# Fitting a minibinder to a VRR-NUC domain: strand edge, nonpolar patch and charged rim

This site on a VRR-NUC domain-containing protein from Bacillota posed a mixed chemical problem. An exposed strand edge offered backbone hydrogen bonds, a nonpolar patch lay beside it, and basic and amide side chains lined the rim. A binder covering that surface had to make up for the water it displaced from the polar groups. All structures and binding outcomes described here were computed rather than measured.

Target sequence: MREKDIQNEIRLALNPYAVVFRINVGTFMSETGQFVSTGVPRGFSDLFGVRKSDGKAFFIEVKNEKGRTSKYQDNFLEQMRKNNAIVGVARSGEEAVRIIKEGI

Starting minibinder, 83 residues: EPTAFTISLDMGDGISVEFTANDPEELLFAARDFERLYRVVYRAFPENPDAGDREALRRLETLLRKIAVKLARLLAELRRRRQ

Predicted starting complex, target first:
């Protein structure tokens, strides 16, 4: 299953529990042929937002069965966890819901 | 099984933000909490090992402020359509 499809599954599954955002950061090829990335810090999670029950921030990295997090993604999530955000890596809607409902 | 509506905000420079909500009024609650989101990310610096972290933080702050403005505009427009 493609990661995009899993992201959409998760967004649907989380909807009763959270307001979910996704920042699409385009990579432009500059006039010199260099890729230009704009927007967010490296490792920023695929999905983020707030839990509806209490407004607590969450950050969820989405992976398919074969995907693994990079060191940048892992570091970002750990920093968010240290700052009292709900964090996790999810490969399904059910997993994402568990992360949100069980987050402290 | 109805999916909540999804709104896509064009932020310029090839950046867009999508959000999903059950109710347009939820935009208000999301906008309220954006400063909390930024503060969480801001506190991660300087613990981030990337040398470019200060610039990335500045860009993220600008992006979050633009999102908040666009959400506020969208909510005002939706309220205006109700009369």
């Amino acid at each position: 299953m493609r990661e995009k499809d899993i992201q959409n599954e998760i967004r649907l599954a989380l909807n009763p529990y959270a307001v979910v955002f996704r920042i699409n950061v385009g990579t432009f090829m500059s006039e010199t042929g260099q890729f230009v990335s704009t927007g967010v810090p490296r490792g920023f999670s695929d999905l983020f937002g707030v839990r509806k029950s209490d407004g607590k921030a969450f950050f969820i990295e989405v992976k398919n069965e074969k995907g693994r997090t990079s060191k940048y993604q892992d570091n970002f999530l750990e920093q968010m966890r240290k700052n009292n955000a709900i964090v996790g890596v999810a490969r399904s809607g059910e997993e994402a819901v568990r992360i949100i409902k069980e987050g402290i | 099984e109805p999916t909540a509506f999804t709104i896509s905000l064009d932020m310029g420079d090839g950046i867009s933000v999508e959000f999903t909500a059950n109710d347009p009024e939820e935009l208000l609650f999301a906008a309220r909490d954006f400063e909390r989101l930024y503060r969480v990310v801001y506190r991660a610096f300087p613990e981030n090992p990337d040398a470019g972290d200060r610039e990335a933080l500045r860009r993220l702050e600008t992006l979050l402020r633009k999102i908040a403005v666009k959400l506020a505009r969208l909510l005002a427009e939706l309220r205006r359509r109700r009369q």

In the starting model, the binder's second strand paired with the target's edge, using Ser16, Glu18 and Thr20 to meet the backbone of target Asn24, Arg22 and Val20. Its first helix covered target Phe21, Phe48 and Phe59, and its second reached target Ile23, Pro41 and Phe44. Each variant was made from the working design, meaning the best so far, and every replacement was in the binder.

## Arg36Phe, Asp50Asn and Leu63Val

This set was predicted to underperform the starting design and was dropped. Arg36 in the first helix had hydrogen-bonded to the backbone of target Asp54 and Gly55, loop residue Asp50 had paired with target Arg42, and Leu63 in the second helix had rested on target Ile23. The replacements removed a hydrogen-bond donor, a charge and some nonpolar reach, but no reliable pose emerged to show which mattered.

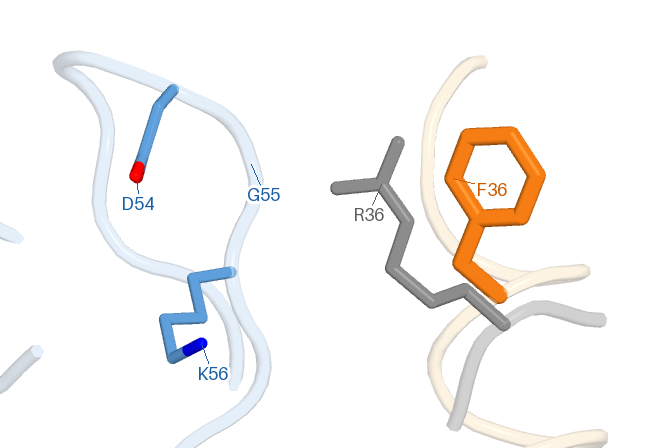
Arg36Phe near target Asp54, Gly55 and Lys56, with the old side chain gray, the new one orange and target residues blue. Each close-up shows one of several predicted models, with close polar atoms joined by dashes; the discussion ignores those that don't recur across predictions.

## Val17Glu, Arg43His and Leu71Ile

The computed verdict was a greatly impaired binder, and the set was discarded. Val17 on the pairing strand had contacted target Ile23, while the helical residues Leu71 and Arg43 had met target Phe21 and grazed target Asn83, respectively. Burying a carboxylate at position 17 was a plausible cost, although the variant could not be placed with confidence.

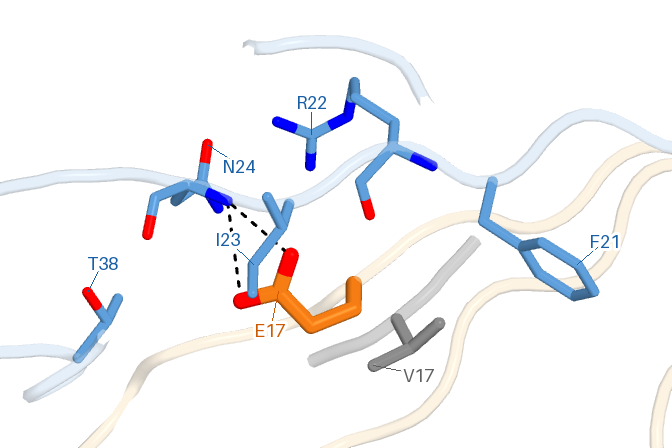
Val17Glu among target Phe21, Arg22, Ile23, Asn24 and Thr38.

## Ser16Thr, Ala44Gly and Asp50Glu

Modelling placed this variant about level with the working design, which stayed. Thr16 kept the backbone bond to target Asn24 and added a hydrogen bond to the same residue. Gly44 lost the methyl group that had sat against target Gln79, and Glu50 lost the salt bridge to target Arg42. Either these effects were small or they cancelled.

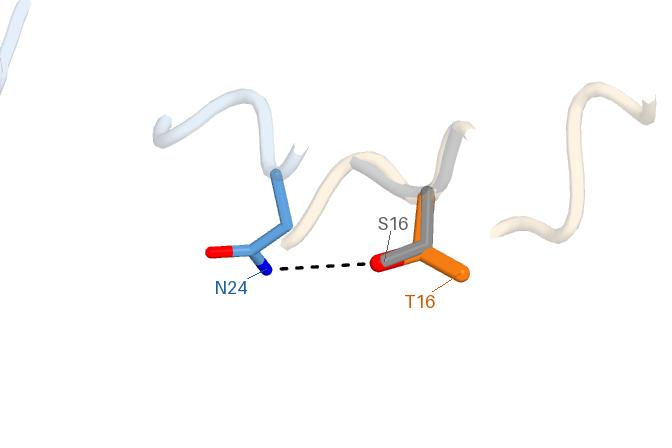
Ser16Thr beside target Asn24.

## Leu37Phe and Val40Ile

Predicted affinity was essentially unchanged, and neither first-helix replacement was kept. Phe37 still met target Phe48 and Ala57 but traded Phe59 for Gly49 and Val50. Ile40 settled against target Met80, which valine had only brushed. Binder Ala4 gained contact with target Asn15, while binder Arg36 lost its bond to target Asp54. Extra bulk seemed only to redistribute the packing.

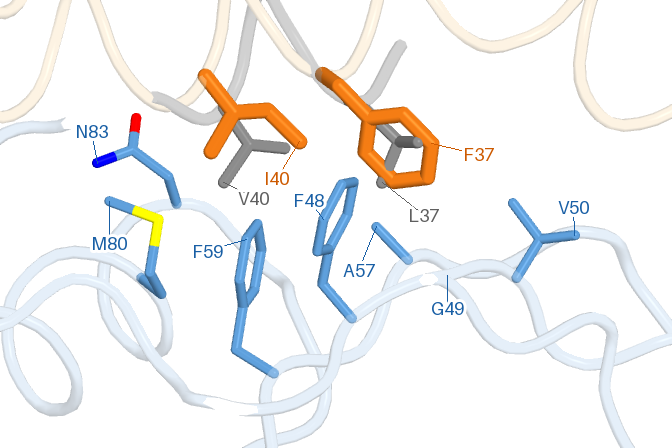
Leu37Phe and Val40Ile with target Phe48, Val50, Ala57, Phe59 and Met80.

## Ser16Ala, Glu26Asp and Pro49Leu

This set was predicted to match the working design and was not adopted. Ala16 preserved the backbone bond to target Asn24, which needed no hydroxyl. Asp26 in the first helix still paired with target Lys52, and loop position 49 made no lasting contact either way. New packing by the binder's strand on target Asn15, Val19 and Phe21 brought no net benefit.

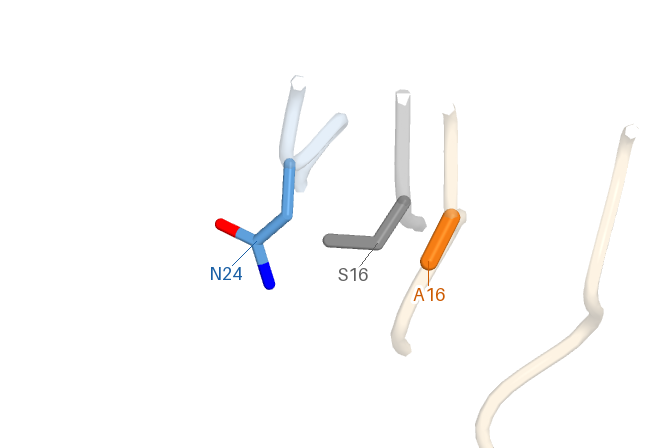
Ser16Ala beside target Asn24.

## Glu47Arg, Arg59Phe and Leu71Gln

The modelled verdict was an equivalent binder, so the working design stood. Among these helical positions, Arg47 lost glancing contacts with target Gln79 and Lys82, and Phe59 skimmed target Gly39 and Val40 instead of Ser37 and Thr38. Gln71 gave up target Phe21, but binder Val17 shifted from target Ile23 onto that ring, perhaps compensating.

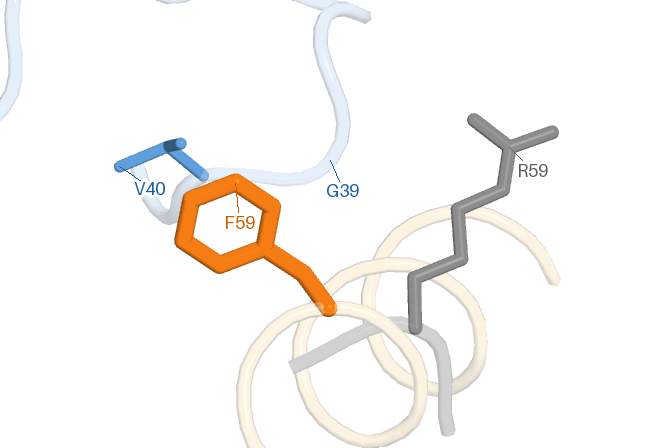
Arg59Phe near target Gly39 and Val40, with the old binder laid onto the new pose.

## Ser16Gly, Val17Gln and Asp33Leu

The calculation placed this variant below the working design, and it was set aside. Ser16 and Val17 had engaged target Asn24 and Ile23, and Asp33 in the first helix had leaned on target Val50. With no dependable pose, any explanation was tentative: glycine may have loosened the strand, and glutamine brought a polar amide to a nonpolar contact.

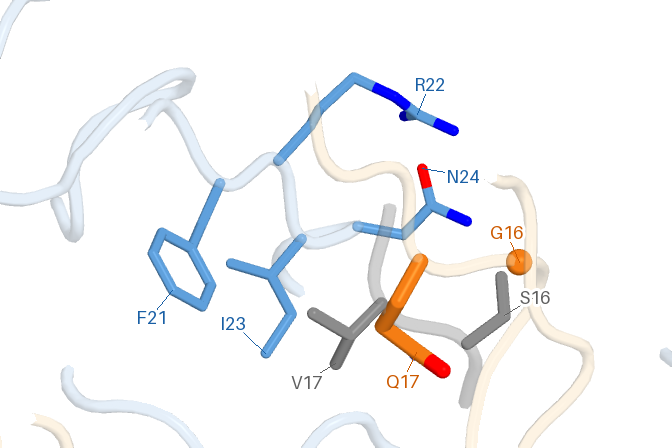
Ser16Gly and Val17Gln along target Phe21, Arg22, Ile23 and Asn24.

## Ala4Met, Glu26Asp and Asp50Glu

Predicted affinity improved, and all three replacements entered the working design. In the N-terminal loop, Ala4 had scarcely reached target Asn15, whereas the longer, flexible Met4 lay against target Arg11 and Leu12. Asp26 kept its salt bridge to target Lys52 and packed against both that residue and target Val19. Glu50 only grazed target Arg42. Binder Thr20 added a bond to the backbone of target Val20, and the bond to target Asn15 passed from binder Asn22 to the Ala21 backbone.

Both acidic replacements had appeared in neutral variants, which made Met4 a reasonable suspect, but it was never tested alone.

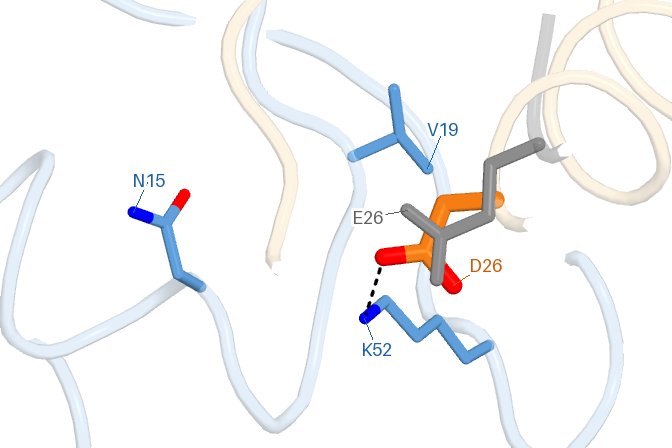
Glu26Asp with target Asn15, Val19 and Lys52.

## Thr6Val, Ala56Ser and Leu57Lys

This set was predicted to underperform the new working design and was dropped. In the second helix, Ala56 had nestled against target Pro41 and Leu57 had brushed it. Ser56 only skimmed target Gly39, and Lys57 found no steady partner, suggesting that polar groups suited the proline ring poorly. Position 6 in the first strand remained marginal to target Arg11.

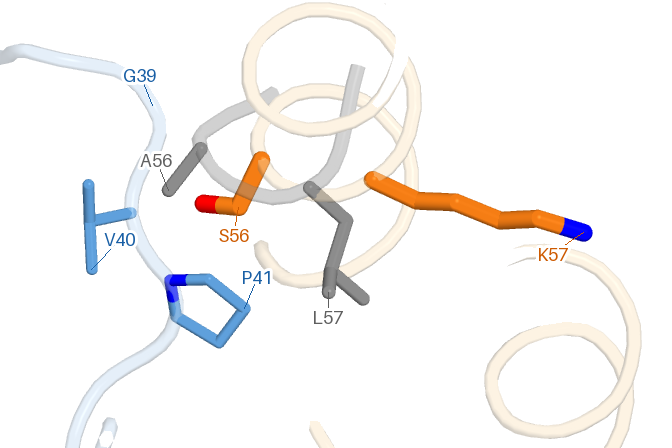
Ala56Ser and Leu57Lys near target Gly39, Val40 and Pro41.

## Ile15Leu and Phe29Met

The computed verdict was an impaired binder, and neither change was kept. Leu15 packed against target Ile23 and Val25, where isoleucine had made only light contacts, and Met29 in the first helix stayed on target Lys52. However, binder Ser16, Thr20 and Ala21 lost hydrogen bonds to target Asn24, Val20 and Asn15. Closer packing at one end may have disturbed the rest of the strand.

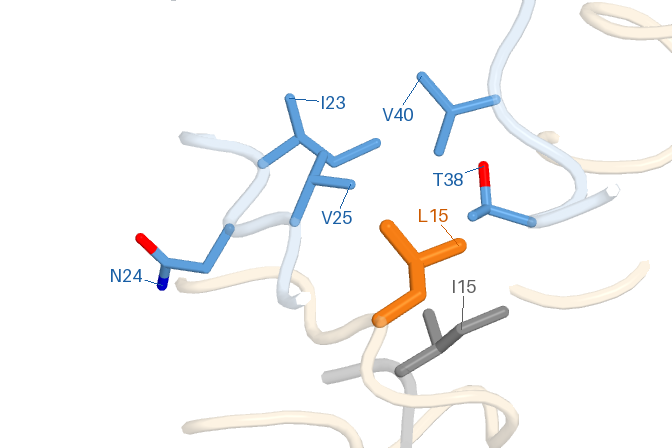
Ile15Leu among target Ile23, Asn24, Val25, Thr38 and Val40.

## Phe34Ile, Val40Leu and Leu63Arg

Modelling placed this variant below the working design, which stayed. Phe34 in the first helix had spanned target Phe21 and Phe48, but the smaller Ile34 reached only Phe21. Arg63 abandoned target Ile23, as did binder Val17, and binder Thr20 lost its pairing with target Val20. Leu40 gained target Phe59 and Met80, apparently too little to offset these central losses.

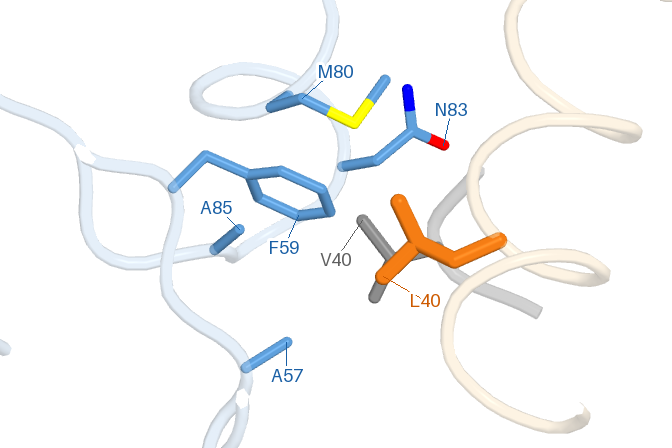
Val40Leu with target Ala57, Phe59, Met80, Asn83 and Ala85.

## Asn22Lys, Arg43Ser and Leu64Ile

Predicted affinity was reduced, and the set was discarded. Loop residue Lys22 contacted target Asn15 as asparagine had, Ser43 sat more closely against target Asn83, and Ile64 in the second helix newly brushed target Phe48. Binder Leu37 lost target Val50, but these modest shifts did not clearly explain the result.

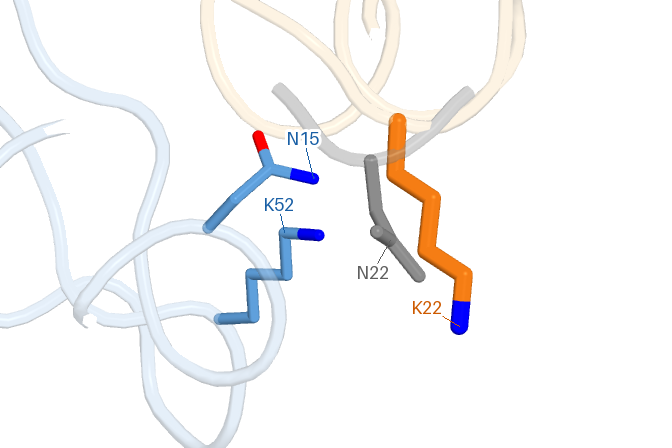
Asn22Lys near target Asn15 and Lys52.

## Glu18Arg, Phe34Met and Glu47Lys

This set was predicted to underperform the working design by a wide margin and was dropped. Glu18 had formed salt bridges with target Arg11 and Arg22. Arg18 kept the backbone bond but put a positive charge beside target Arg22, probably turning attraction into repulsion. Met34 also lost target Phe48, so charge reversal could not take all the blame. Position 47 had no stable partner before or after.

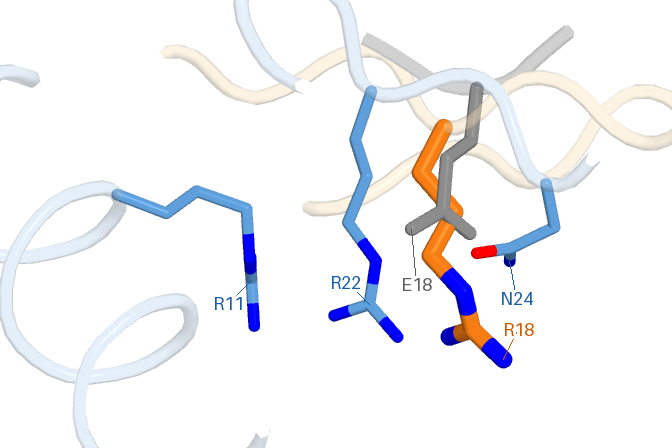
Glu18Arg with target Arg11, Arg22 and Asn24.

## Ala21Val and Glu47Gln

The modelled verdict was a greatly improved binder, and both replacements were carried forward. Gln47, whose amide could donate as well as accept, hydrogen-bonded to target Asn83, where glutamate had made no steady contact. Nearby, binder Arg43 bonded to the backbone of target Asn83, and binder Val40 reached target Ala85.

Val21 lost alanine's backbone bond to target Asn15, so its contacts offered no explanation, although valine's preference for strands may have helped. The two contributions were not separated.

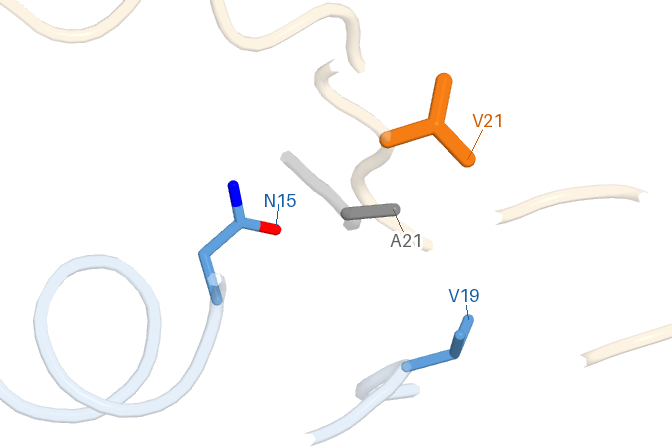
Ala21Val near target Asn15 and Val19.

## Glu18Asp, Thr20Asp and Arg36Asn

The calculation placed this variant above the working design, and all three changes were kept. The shorter Asp18 retained the salt bridge to target Arg22, released target Arg11 and bonded to target Asn24. Thr20 had hydrogen-bonded to target Arg11, whereas Asp20 formed salt bridges with both arginines and paired with the backbone of target Val20. Neighbouring acids plausibly suited this basic patch better than a lone one. Asn36 bonded to the backbone of target Gly55 instead of Asp54, and binder Thr6 gained a bond to target Arg11.

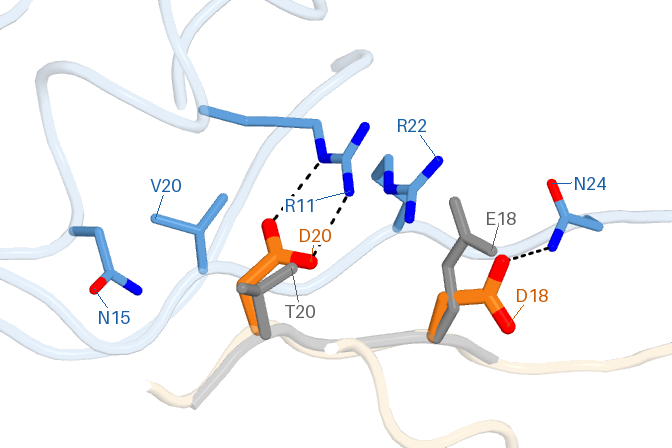
Glu18Asp and Thr20Asp with target Arg11, Asn15, Val20, Arg22 and Asn24.

## Leu37Val, Phe45Met and Asp53Ser

Predicted affinity improved, and this variant became the working design. Val37 gave up target Val50 while keeping Phe48, Gly49, Ala57 and Phe59. The binder's helical positions 45 and 53 made no persistent target contact in either form, so the contacts left the gain unexplained.

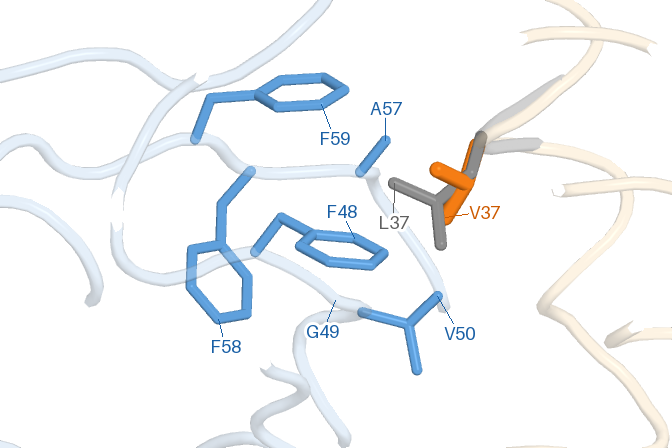
Leu37Val among target Phe48, Gly49, Val50, Ala57 and Phe59.

## Gly14Met, Asp18Glu and Leu60Ala

This set was predicted to fall far short of the working design and was discarded. No trustworthy pose emerged. Loop residue Gly14 had made a backbone bond with target Gly26, and Leu60 in the second helix had covered target Pro41, Phe44 and Phe76. Glu18 had paired with target Arg22 in earlier designs, though without binder Asp20 beside it, so a restricted loop or lost leucine packing seemed likelier causes.

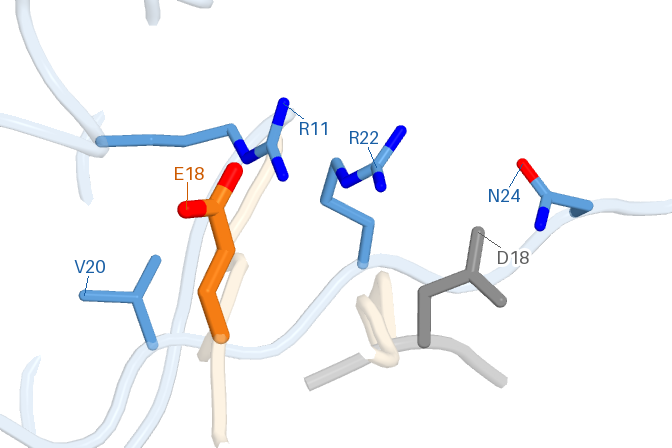
Asp18Glu with target Arg11, Val20, Arg22 and Asn24, the variant laid onto the earlier design's pose.

## Val17Asp, Val21Gln and Ala44Gln

The computed verdict was a severely impaired binder, and the working design stood. Val17 had rested on target Ile23, Val21 had grazed target Asn15, and Ala44 had skimmed target Gln79, Met80 and Asn83. Like the other variants with a polar residue at position 17, this one lacked a reliable pose. That pattern suggested a need for a nonpolar side chain there, though the glutamines could have contributed.

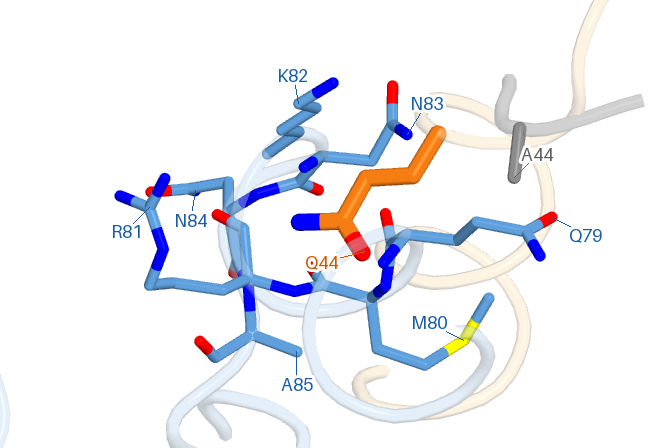
Ala44Gln near target Gln79, Met80 and Asn83, the variant laid onto the earlier design's pose.

## The resulting design

The best design was the one completed by Leu37Val, Phe45Met and Asp53Ser. It also carried Ala4Met, Glu18Asp, Thr20Asp, Ala21Val, Glu26Asp, Arg36Asn, Glu47Gln and Asp50Glu. It was predicted to bind far better than the start, with a confidently modelled interface.

Final sequence: EPTMFTISLDMGDGISVDFDVNDPEDLLFAARDFENVYRVVYRAMPQNPEAGSREALRRLETLLRKIAVKLARLLAELRRRRQ

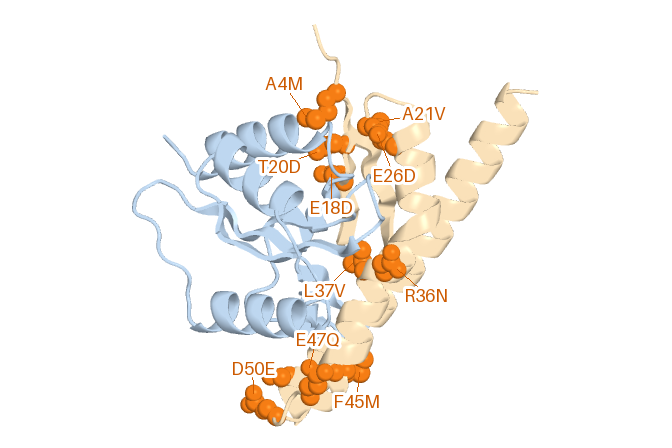
The whole final complex, with the target pale blue, the binder pale orange and side chains that differ from the start as orange spheres.

## What this target wanted from a binder

The predictions favored backbone pairing from binder positions 14, 16, 18 and 20 to target Gly26, Asn24, Arg22 and Val20. The strand's side chains alternated in character: acids at 18 and 20 met target Arg22 and Arg11, while nonpolar Val17 and Phe19 met target Ile23 and Phe21.

From the binder's helices, they favored an aromatic at 34 across target Phe21 and Phe48, compact nonpolar residues at 37, 40 and 41 toward target Phe59 and Met80, Ala56 and Leu60 on target Pro41, and Leu63 on target Ile23. At the rim, the preferred design set Met4 against target Leu12, an acid at 26 by target Lys52, and an amide at 47 by target Asn83.

The predictions disfavored variants with a polar residue at binder position 17, a positive charge at 18, or smaller or more polar side chains at 34, 56, 60 and 63. Because replacements always came in groups, each of these preferences remained an inference.